# Tuning a nanobody against the helices of ribosomal protein L29

An arginine jutted from a helix of bacterial 50S ribosomal protein L29, meeting a glutamate, an aspartate and the backbone of a 116-residue nanobody. Around it lay a largely helical site where charged side chains mingled with leucine and methionine.

Target sequence: MADLKIKDITKLETWNIKELRKLRMTINNRINEFENSSKQKELAKSNPLQNKNLDELKEILEKVLKAERELTTQNR

Starting nanobody: QLQLVESGGGLVQAGGSLRLSCTASGSIYIMGWFRQGPGKEREFVAYIYVPRGLTYYADSVKGRFTISRDNAKNTLYLQMNSLKSEDTAVYYCAAESVRNPDADVWGKGTRVTVSS

Predicted complex (target, then binder):
């Protein structure tokens, strides 16, 4: 779900496809901010991407993509 | 809405090569290949995250298969080299729809048979 109340981004395998896709888009936008600007928007403290640097964002992106394709493979 | 058209399957000798193609009719963020061999569950083969050009491969195909995309033609390719009998499967192209993220779009599949 998009309202990540108590969402642990280290346990992405428990997330549903809608949550994963929203996180992927959020990460992609945040990476673009880092790559195209010297300043980044401050994120809410509850945001799972708060305080993540570019390398960490890229690592999380890869994990999200893996979790999405595992769901695609399994959901038949 | 989004449609995927696969081609390139066929019969090939072990050690040979084959290139699969998949053309998408609309906007996509993720395209990939999955396969289902005789008596097996469907498995991930390779895919690309288009916005960043990131590619991913199943361990079983790393070093032998290469995924690539022609953005101008909106076409995904899977170059399959050093084919083995265990690569025999129906290969499916799949894409995550931008306009309907809850519904993956699948092609009808293309059969690859690797003879010994």
């Amino acid at each position: 779900m998009a309202d990540l109340k108590i969402k642990d981004i280290t346990k992405l395998e428990t997330w549903n496809i809608k949550e994963l896709r929203k996180l992927r888009m959020t990460i992609n936008n945040r990476i673009n901010e880092f790559e195209n600007s010297s300043k980044q928007k401050e994120l809410a403290k509850s945001n799972p991407l708060q305080n993540k640097n570019l390398d960490e964002l890229k690592e999380i992106l890869e994990k999200v993509l893996k979790a999405e394709r595992e769901l695609t493979t399994q959901n038949r | 809405q989004l449609q995927l058209v696969e081609s390139g399957g066929g019969l090939v000798q072990a050690g040979g090569s084959l290139r699969l193609s998949c053309t998408a009719s609309g906007s996509i963020y993720i395209m990939g290949w999955f396969r289902q061999g005789p008596g097996k569950e469907r498995e991930f083969v390779a895919y690309i995250y288009v916005p960043r050009g990131l590619t991913y491969y199943a361990d079983s195909v790393k070093g032998r298969f290469t995924i690539s995309r022609d953005n101008a033609k909106n076409t995904l390719y899977l170059q399959m080299n050093s084919l083995k009998s265990e690569d025999t499967a129906v290969y499916y192209c799949a894409a995550e729809s931008v306009r309907n993220p809850d519904a993956d779009v699948w092609g009808k599949g293309t059969r690859v048979t690797v003879s010994s």

All structures and binding outcomes here were computational predictions, and none was measured. Each variant was built from and compared with the best design so far, called the reference. Substituted residues belong to the binder and their contact partners to the target. Numbering runs sequentially along each chain, without an antibody scheme.

## 1. Tyr29Ser and Ile30Arg

Binder Tyr29 rested on target Met25, and Ile30 on Arg24. Replacing both was predicted to be strongly deleterious. No reliable pose emerged, perhaps because position 30 brought a positive charge against Arg24.

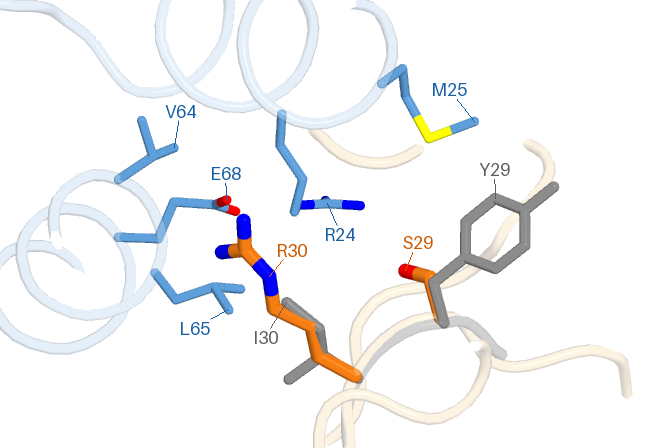
Tyr29Ser and Ile30Arg laid onto the reference pose, with old side chains gray, new ones orange, and target residues including Arg24 and Met25 blue. These views use one predicted model apiece and draw its polar contacts as dashes; a bond that most other predictions lack is treated as absent in the text.

## 2. Val50Ile and Glu96Leu

Val50 had no steady target contact, while Glu96 formed salt bridges with Arg21 and Arg24 but sat near Glu68. The pair was predicted to be strongly beneficial and became the reference.

Leu96 packed against Thr72, and binder Ser97 now leaned on Arg21 and hydrogen-bonded to Arg24, although binder Ile30, Tyr47 and Arg52 lost some packing. Ile50 still had no steady partner. Relief of repulsion from Glu68 may have helped, but neither substitution was tested alone.

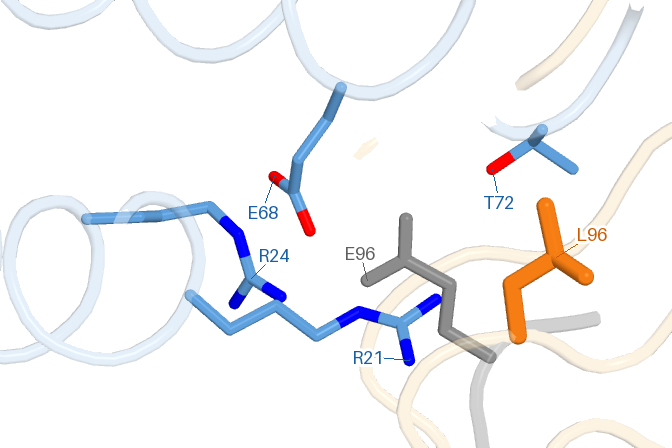
Glu96Leu among target Arg21, Arg24, Glu68 and Thr72.

## 3. Tyr49Lys and Arg52Ser

Tyr49 nestled among target Arg24, Asn28, Leu61 and Leu65, hydrogen-bonding to Asn28, while Arg52 paired with Glu35. The prediction was strongly deleterious, with no dependable binding geometry. Lysine probably replaced the ring poorly beside the leucines, and serine could not form a salt bridge.

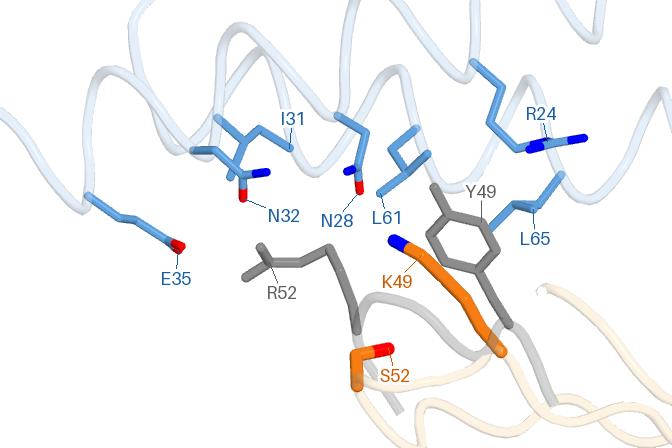
Tyr49Lys and Arg52Ser overlaid on the reference pose near target Asn28, Glu35, Leu61 and Leu65.

## 4. Tyr29Arg and Leu96Glu

Tyr29 lay against Met25, and Leu96 against Thr72. This variant was predicted to be beneficial and became the reference, carrying Ile50 forward.

Arg29 kept the Met25 contact despite the nearby positive charge of Arg24. The restored Glu96 packed against Arg21 and bridged to Arg24, now without its close approach to Glu68. Binder Ile30 regained Arg24, Arg52 hydrogen-bonded to Asn32, and the Pro101 backbone bonded to Arg21. These gains may have outweighed the hydrogen bonds lost by binder Arg42 and Tyr47.

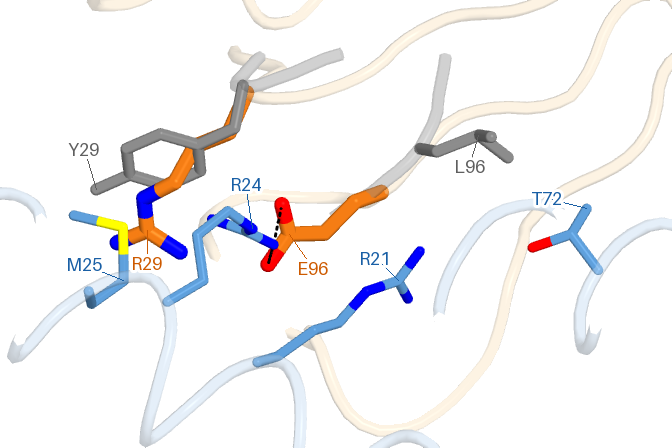
Tyr29Arg and Leu96Glu with target Arg21, Arg24, Met25 and Thr72.

## 5. Ile30Trp and Asp102Ile

Ile30 touched Arg24, and Asp102 lay against Lys18. Together, the substitutions were predicted to be highly deleterious. The nanobody could not be placed with confidence. Tryptophan may have been too bulky, and isoleucine removed a negative charge beside the lysine.

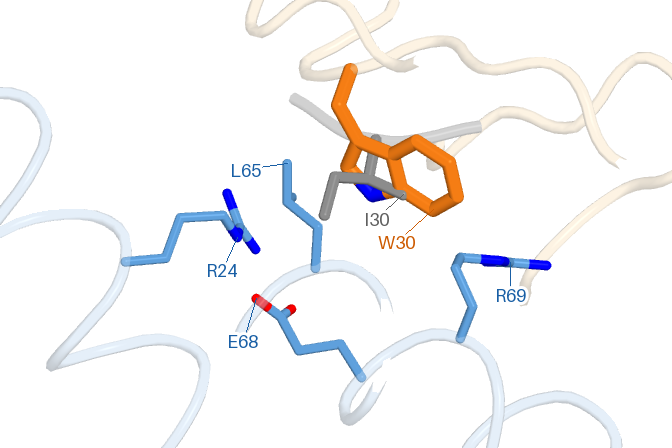
Ile30Trp near target Arg24, Leu65, Glu68 and Arg69.

## 6. Leu54Phe and Pro101Trp

Leu54 only grazed Leu61, Glu62 and Leu65, while the Pro101 backbone hydrogen-bonded to Arg21. A large deleterious effect was predicted.

Phe54 reached Leu61, and Trp101 kept the backbone bond while covering Arg21, Lys22 and Met25. However, binder Tyr56 lost its hydrogen bond to Glu62, and Asp102 left Lys18. The larger rings may have gained packing by displacing their neighbours.

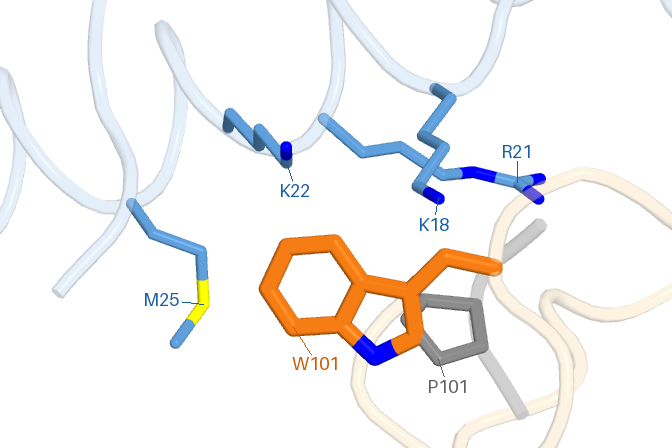
Pro101Trp beside target Lys18, Arg21, Lys22 and Met25.

## 7. Ile30Glu and Ala103Pro

Ile30 leaned on Arg24, and Ala103 brushed Arg21. This combination was predicted to be strongly deleterious and yielded no convincing pose. Glutamate might have paired with Arg24, but target Leu65 and Glu68 were plausibly poor neighbours for it. Proline could also have strained the binder's loop.

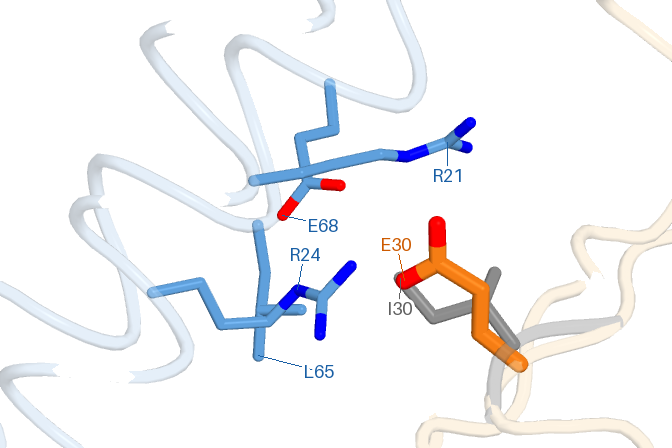
Ile30Glu superimposed on the reference pose near target Arg21, Arg24, Leu65 and Glu68.

## 8. Tyr49Phe and Pro101Ala

Tyr49 hydrogen-bonded to Asn28 from its seat beside the target's leucines, and Pro101 held Arg21 through its backbone. The predicted effect was severely deleterious, leaving no trustworthy pose. Losing the tyrosine hydroxyl, loosening a proline-stiffened loop, or both could have been responsible.

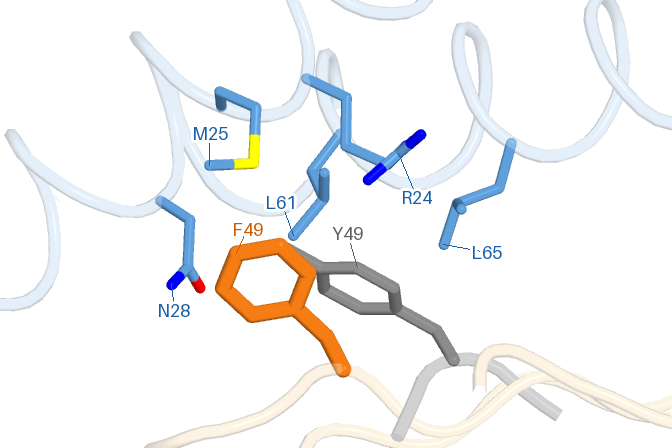
Tyr49Phe among target Arg24, Asn28, Leu61 and Leu65.

## 9. Arg52Asn and Asp102Glu

Arg52 made a hydrogen bond to Asn32 and a salt bridge to Glu35, while Asp102 touched Lys18. The variant was predicted to be strongly deleterious, and its placement was uncertain. Short, uncharged asparagine probably could not replace arginine's links, though the longer acid at 102 may also have mattered.

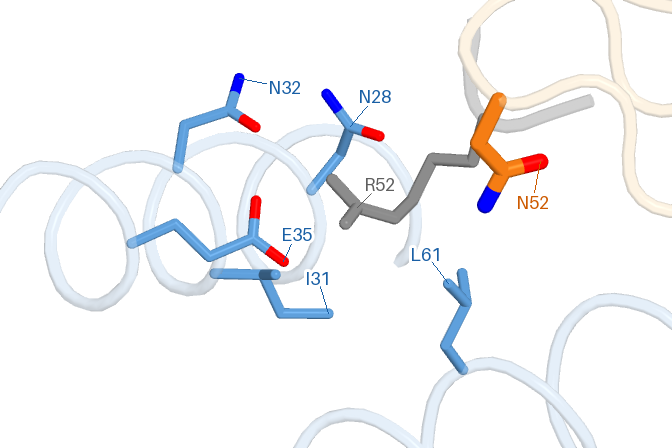
Arg52Asn laid onto the reference pose near target Asn28, Asn32 and Glu35.

## 10. Tyr47His and Asp102Pro

Tyr47 rested against Arg69, and Asp102 against Lys18. The prediction came out highly deleterious.

His47 touched Leu65 and hydrogen-bonded to Arg69, while the backbone bond to Arg21 passed from Pro101 to Pro102. Elsewhere, binder Arg29 left Met25, Tyr56 lost its bond to Glu62, and Glu96 approached Glu68. Local gains apparently came at the expense of the wider fit.

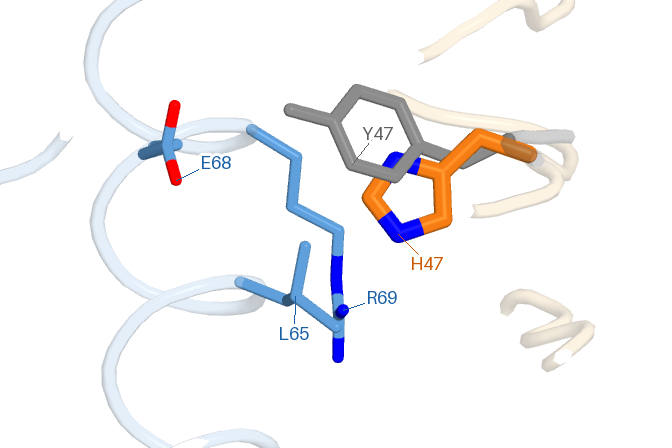
Tyr47His with target Leu65, Glu68 and Arg69.

## 11. Pro101Glu and Asp104Gly

Both original residues held Arg21, Pro101 through its backbone and Asp104 through a salt bridge. Asp104 also hydrogen-bonded to Thr72. Changing them was predicted to be strongly deleterious.

Glu101 merely skimmed Ile17, and Gly104 had no steady partner. A new backbone bond from binder Ser97 to Arg21 was probably poor compensation for the lost charge pair.

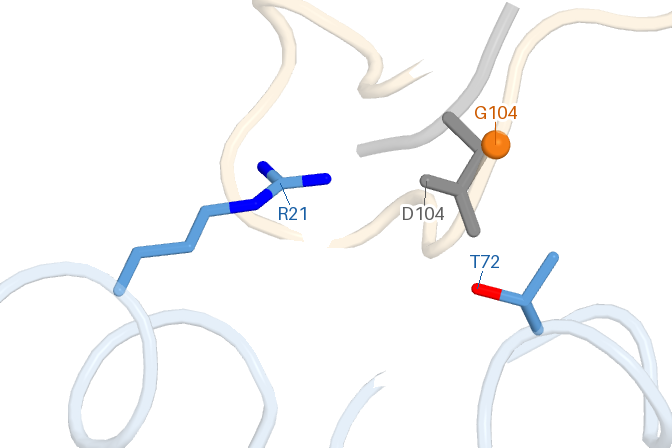
Asp104Gly beside target Arg21 and Thr72.

## 12. Tyr56Gln and Pro101Trp

Tyr56 lay across Glu62, Leu65 and Arg69, hydrogen-bonding to Glu62, while Pro101 bonded to Arg21. The pair was predicted to be severely deleterious. No credible pose was found, possibly because glutamine lacked the ring's broad surface or tryptophan disturbed the loop.

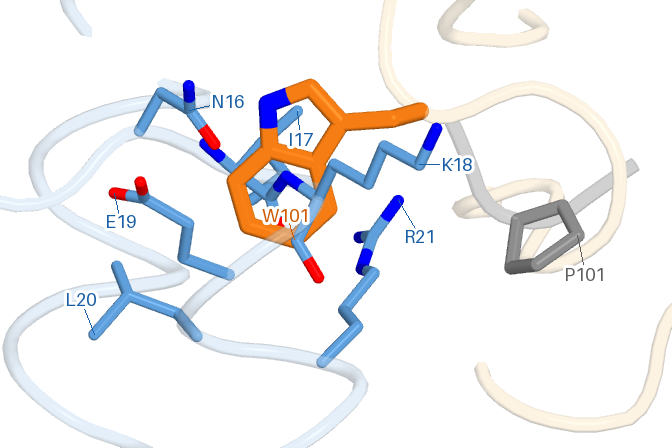
Pro101Trp overlaid on the reference pose near target Ile17, Lys18 and Arg21.

## 13. Arg29Ser and Ala103Val

Arg29 packed against Met25 near Arg24, and Ala103 made glancing contact with Arg21. A strongly deleterious outcome was predicted.

Ser29 hardly reached Arg24, and Val103 added no packing. Binder Arg52 gained a hydrogen bond to Asn28, but Tyr49 and Tyr56 lost theirs and Glu96 neared Glu68, suggesting that the interface had shifted.

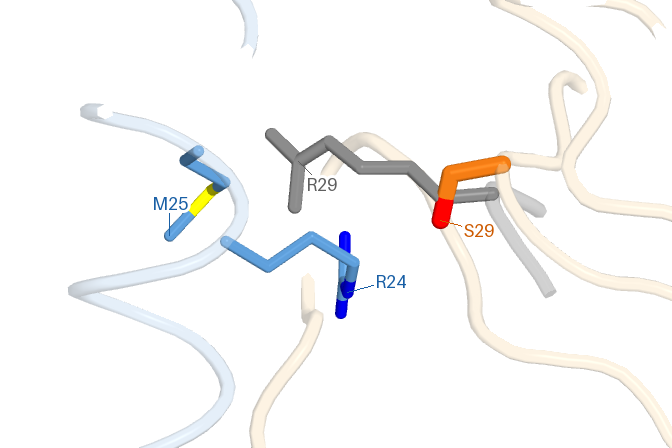
Arg29Ser next to target Arg24 and Met25.

## 14. Arg29Tyr and Tyr56Met

Arg29 sat on Met25, while Tyr56 spanned Glu62, Leu65 and Arg69. These substitutions were predicted to be highly deleterious.

Tyr29 only brushed Arg24 and Met25. Met56 still touched Glu62 and Leu65 but lacked the hydrogen bond and the Arg69 contact. Extra packing by binder Ile30, Phe34 and Leu54 seemingly could not make up the difference.

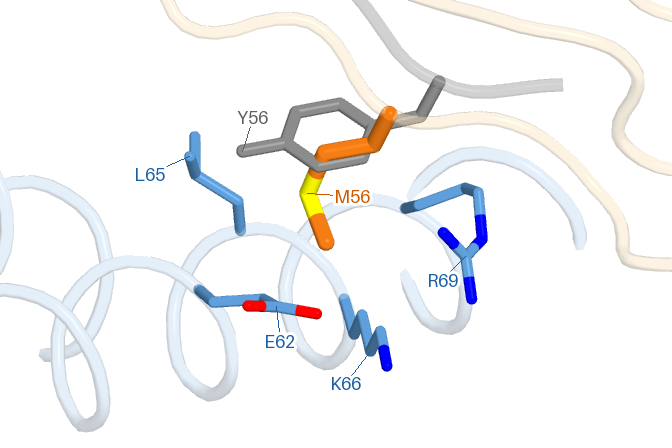
Tyr56Met among target Glu62, Leu65, Lys66 and Arg69.

## 15. Arg29Tyr and Ile30Phe

Arg29 and Ile30 contacted Met25 and Arg24, respectively. Making both aromatic was predicted to be strongly deleterious.

Tyr29 scarcely met the target, and Phe30 settled against Leu65. Binder Tyr56 lost its Glu62 bond, Asp104 lost its packing on Thr72, and Glu96 neared Glu68, so the rings may have nudged the nanobody out of register.

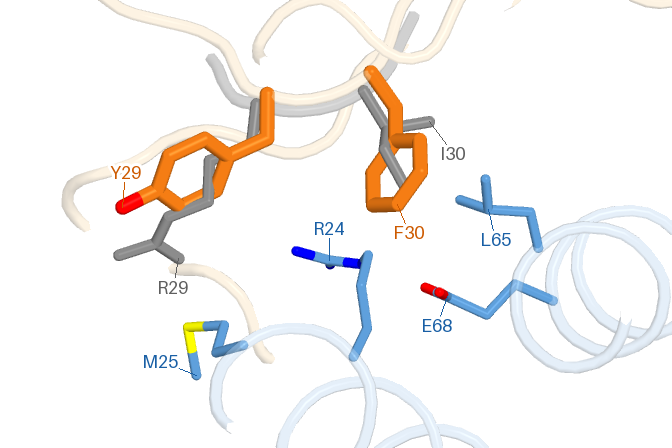
Arg29Tyr and Ile30Phe with target Arg24, Met25, Leu65 and Glu68.

## 16. Tyr56Lys and Glu96Thr

Tyr56 bonded to Glu62 and covered Leu65 and Arg69, while Glu96 touched Arg21 and bridged to Arg24. The predicted result was severely deleterious, with no well-defined pose. Lysine may have been repelled by Arg69, and threonine gave up the salt bridge.

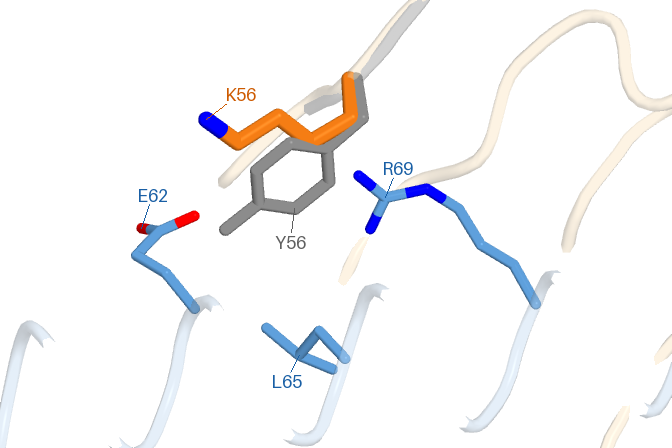
Tyr56Lys superimposed on the reference pose near target Glu62, Leu65 and Arg69.

## 17. Arg29Tyr and Ile30Arg

Arg29 rested on Met25, and Ile30 on Arg24. This variant was predicted to be strongly deleterious and could not be positioned reliably. Together with the first variant, it suggested that arginine suited position 30 poorly, although position 29 changed both times.

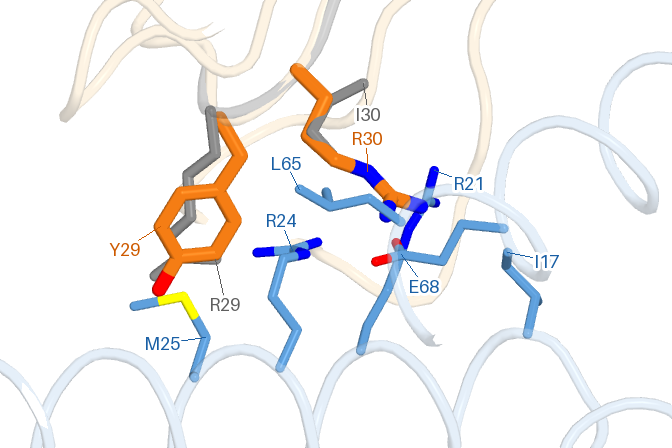
Arg29Tyr and Ile30Arg laid onto the reference pose near target Arg21, Arg24 and Met25.

## The best design and what the target favored

The best design was variant 4, which differed from the start by Tyr29Arg and Val50Ile. Together these were predicted to be strongly beneficial, and the interface was modelled with confidence. Direct contacts did not explain any contribution from Ile50.

Final sequence: QLQLVESGGGLVQAGGSLRLSCTASGSIRIMGWFRQGPGKEREFVAYIYIPRGLTYYADSVKGRFTISRDNAKNTLYLQMNSLKSEDTAVYYCAAESVRNPDADVWGKGTRVTVSS

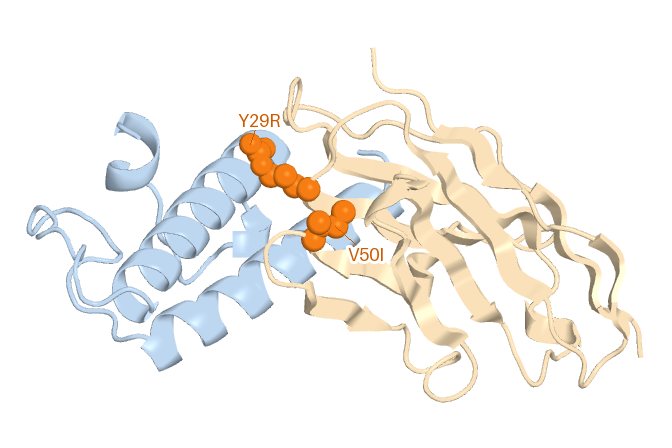
The final complex, with the target pale blue, the binder pale orange, and the Tyr29Arg and Val50Ile side chains as orange spheres.

Because substitutions came in pairs, preferences at single positions remained inferences. The predictions favored tyrosines at binder positions 49 and 56, combining packing around target Leu65 with hydrogen bonds to Asn28 and Glu62. They also favored complementary charges: Arg52 facing target Glu35, Asp104 facing Arg21, and Asp102 beside Lys18. Position 96 accommodated leucine or glutamate, with glutamate looking best when it reached Arg24 while staying clear of Glu68.

The preferred binder also had Arg29 against Met25, a compact isoleucine at 30, Tyr47 against Arg69, and a proline at 101 offering its backbone to Arg21. Its Phe34, Phe44 and Trp106 packed around target Arg69 and Thr72 but were never varied. The predictions disfavored variants that put charge or large rings at position 30, shortened the salt-bridging side chains at 52 and 104, or gained packing at the cost of the tyrosines' hydrogen bonds.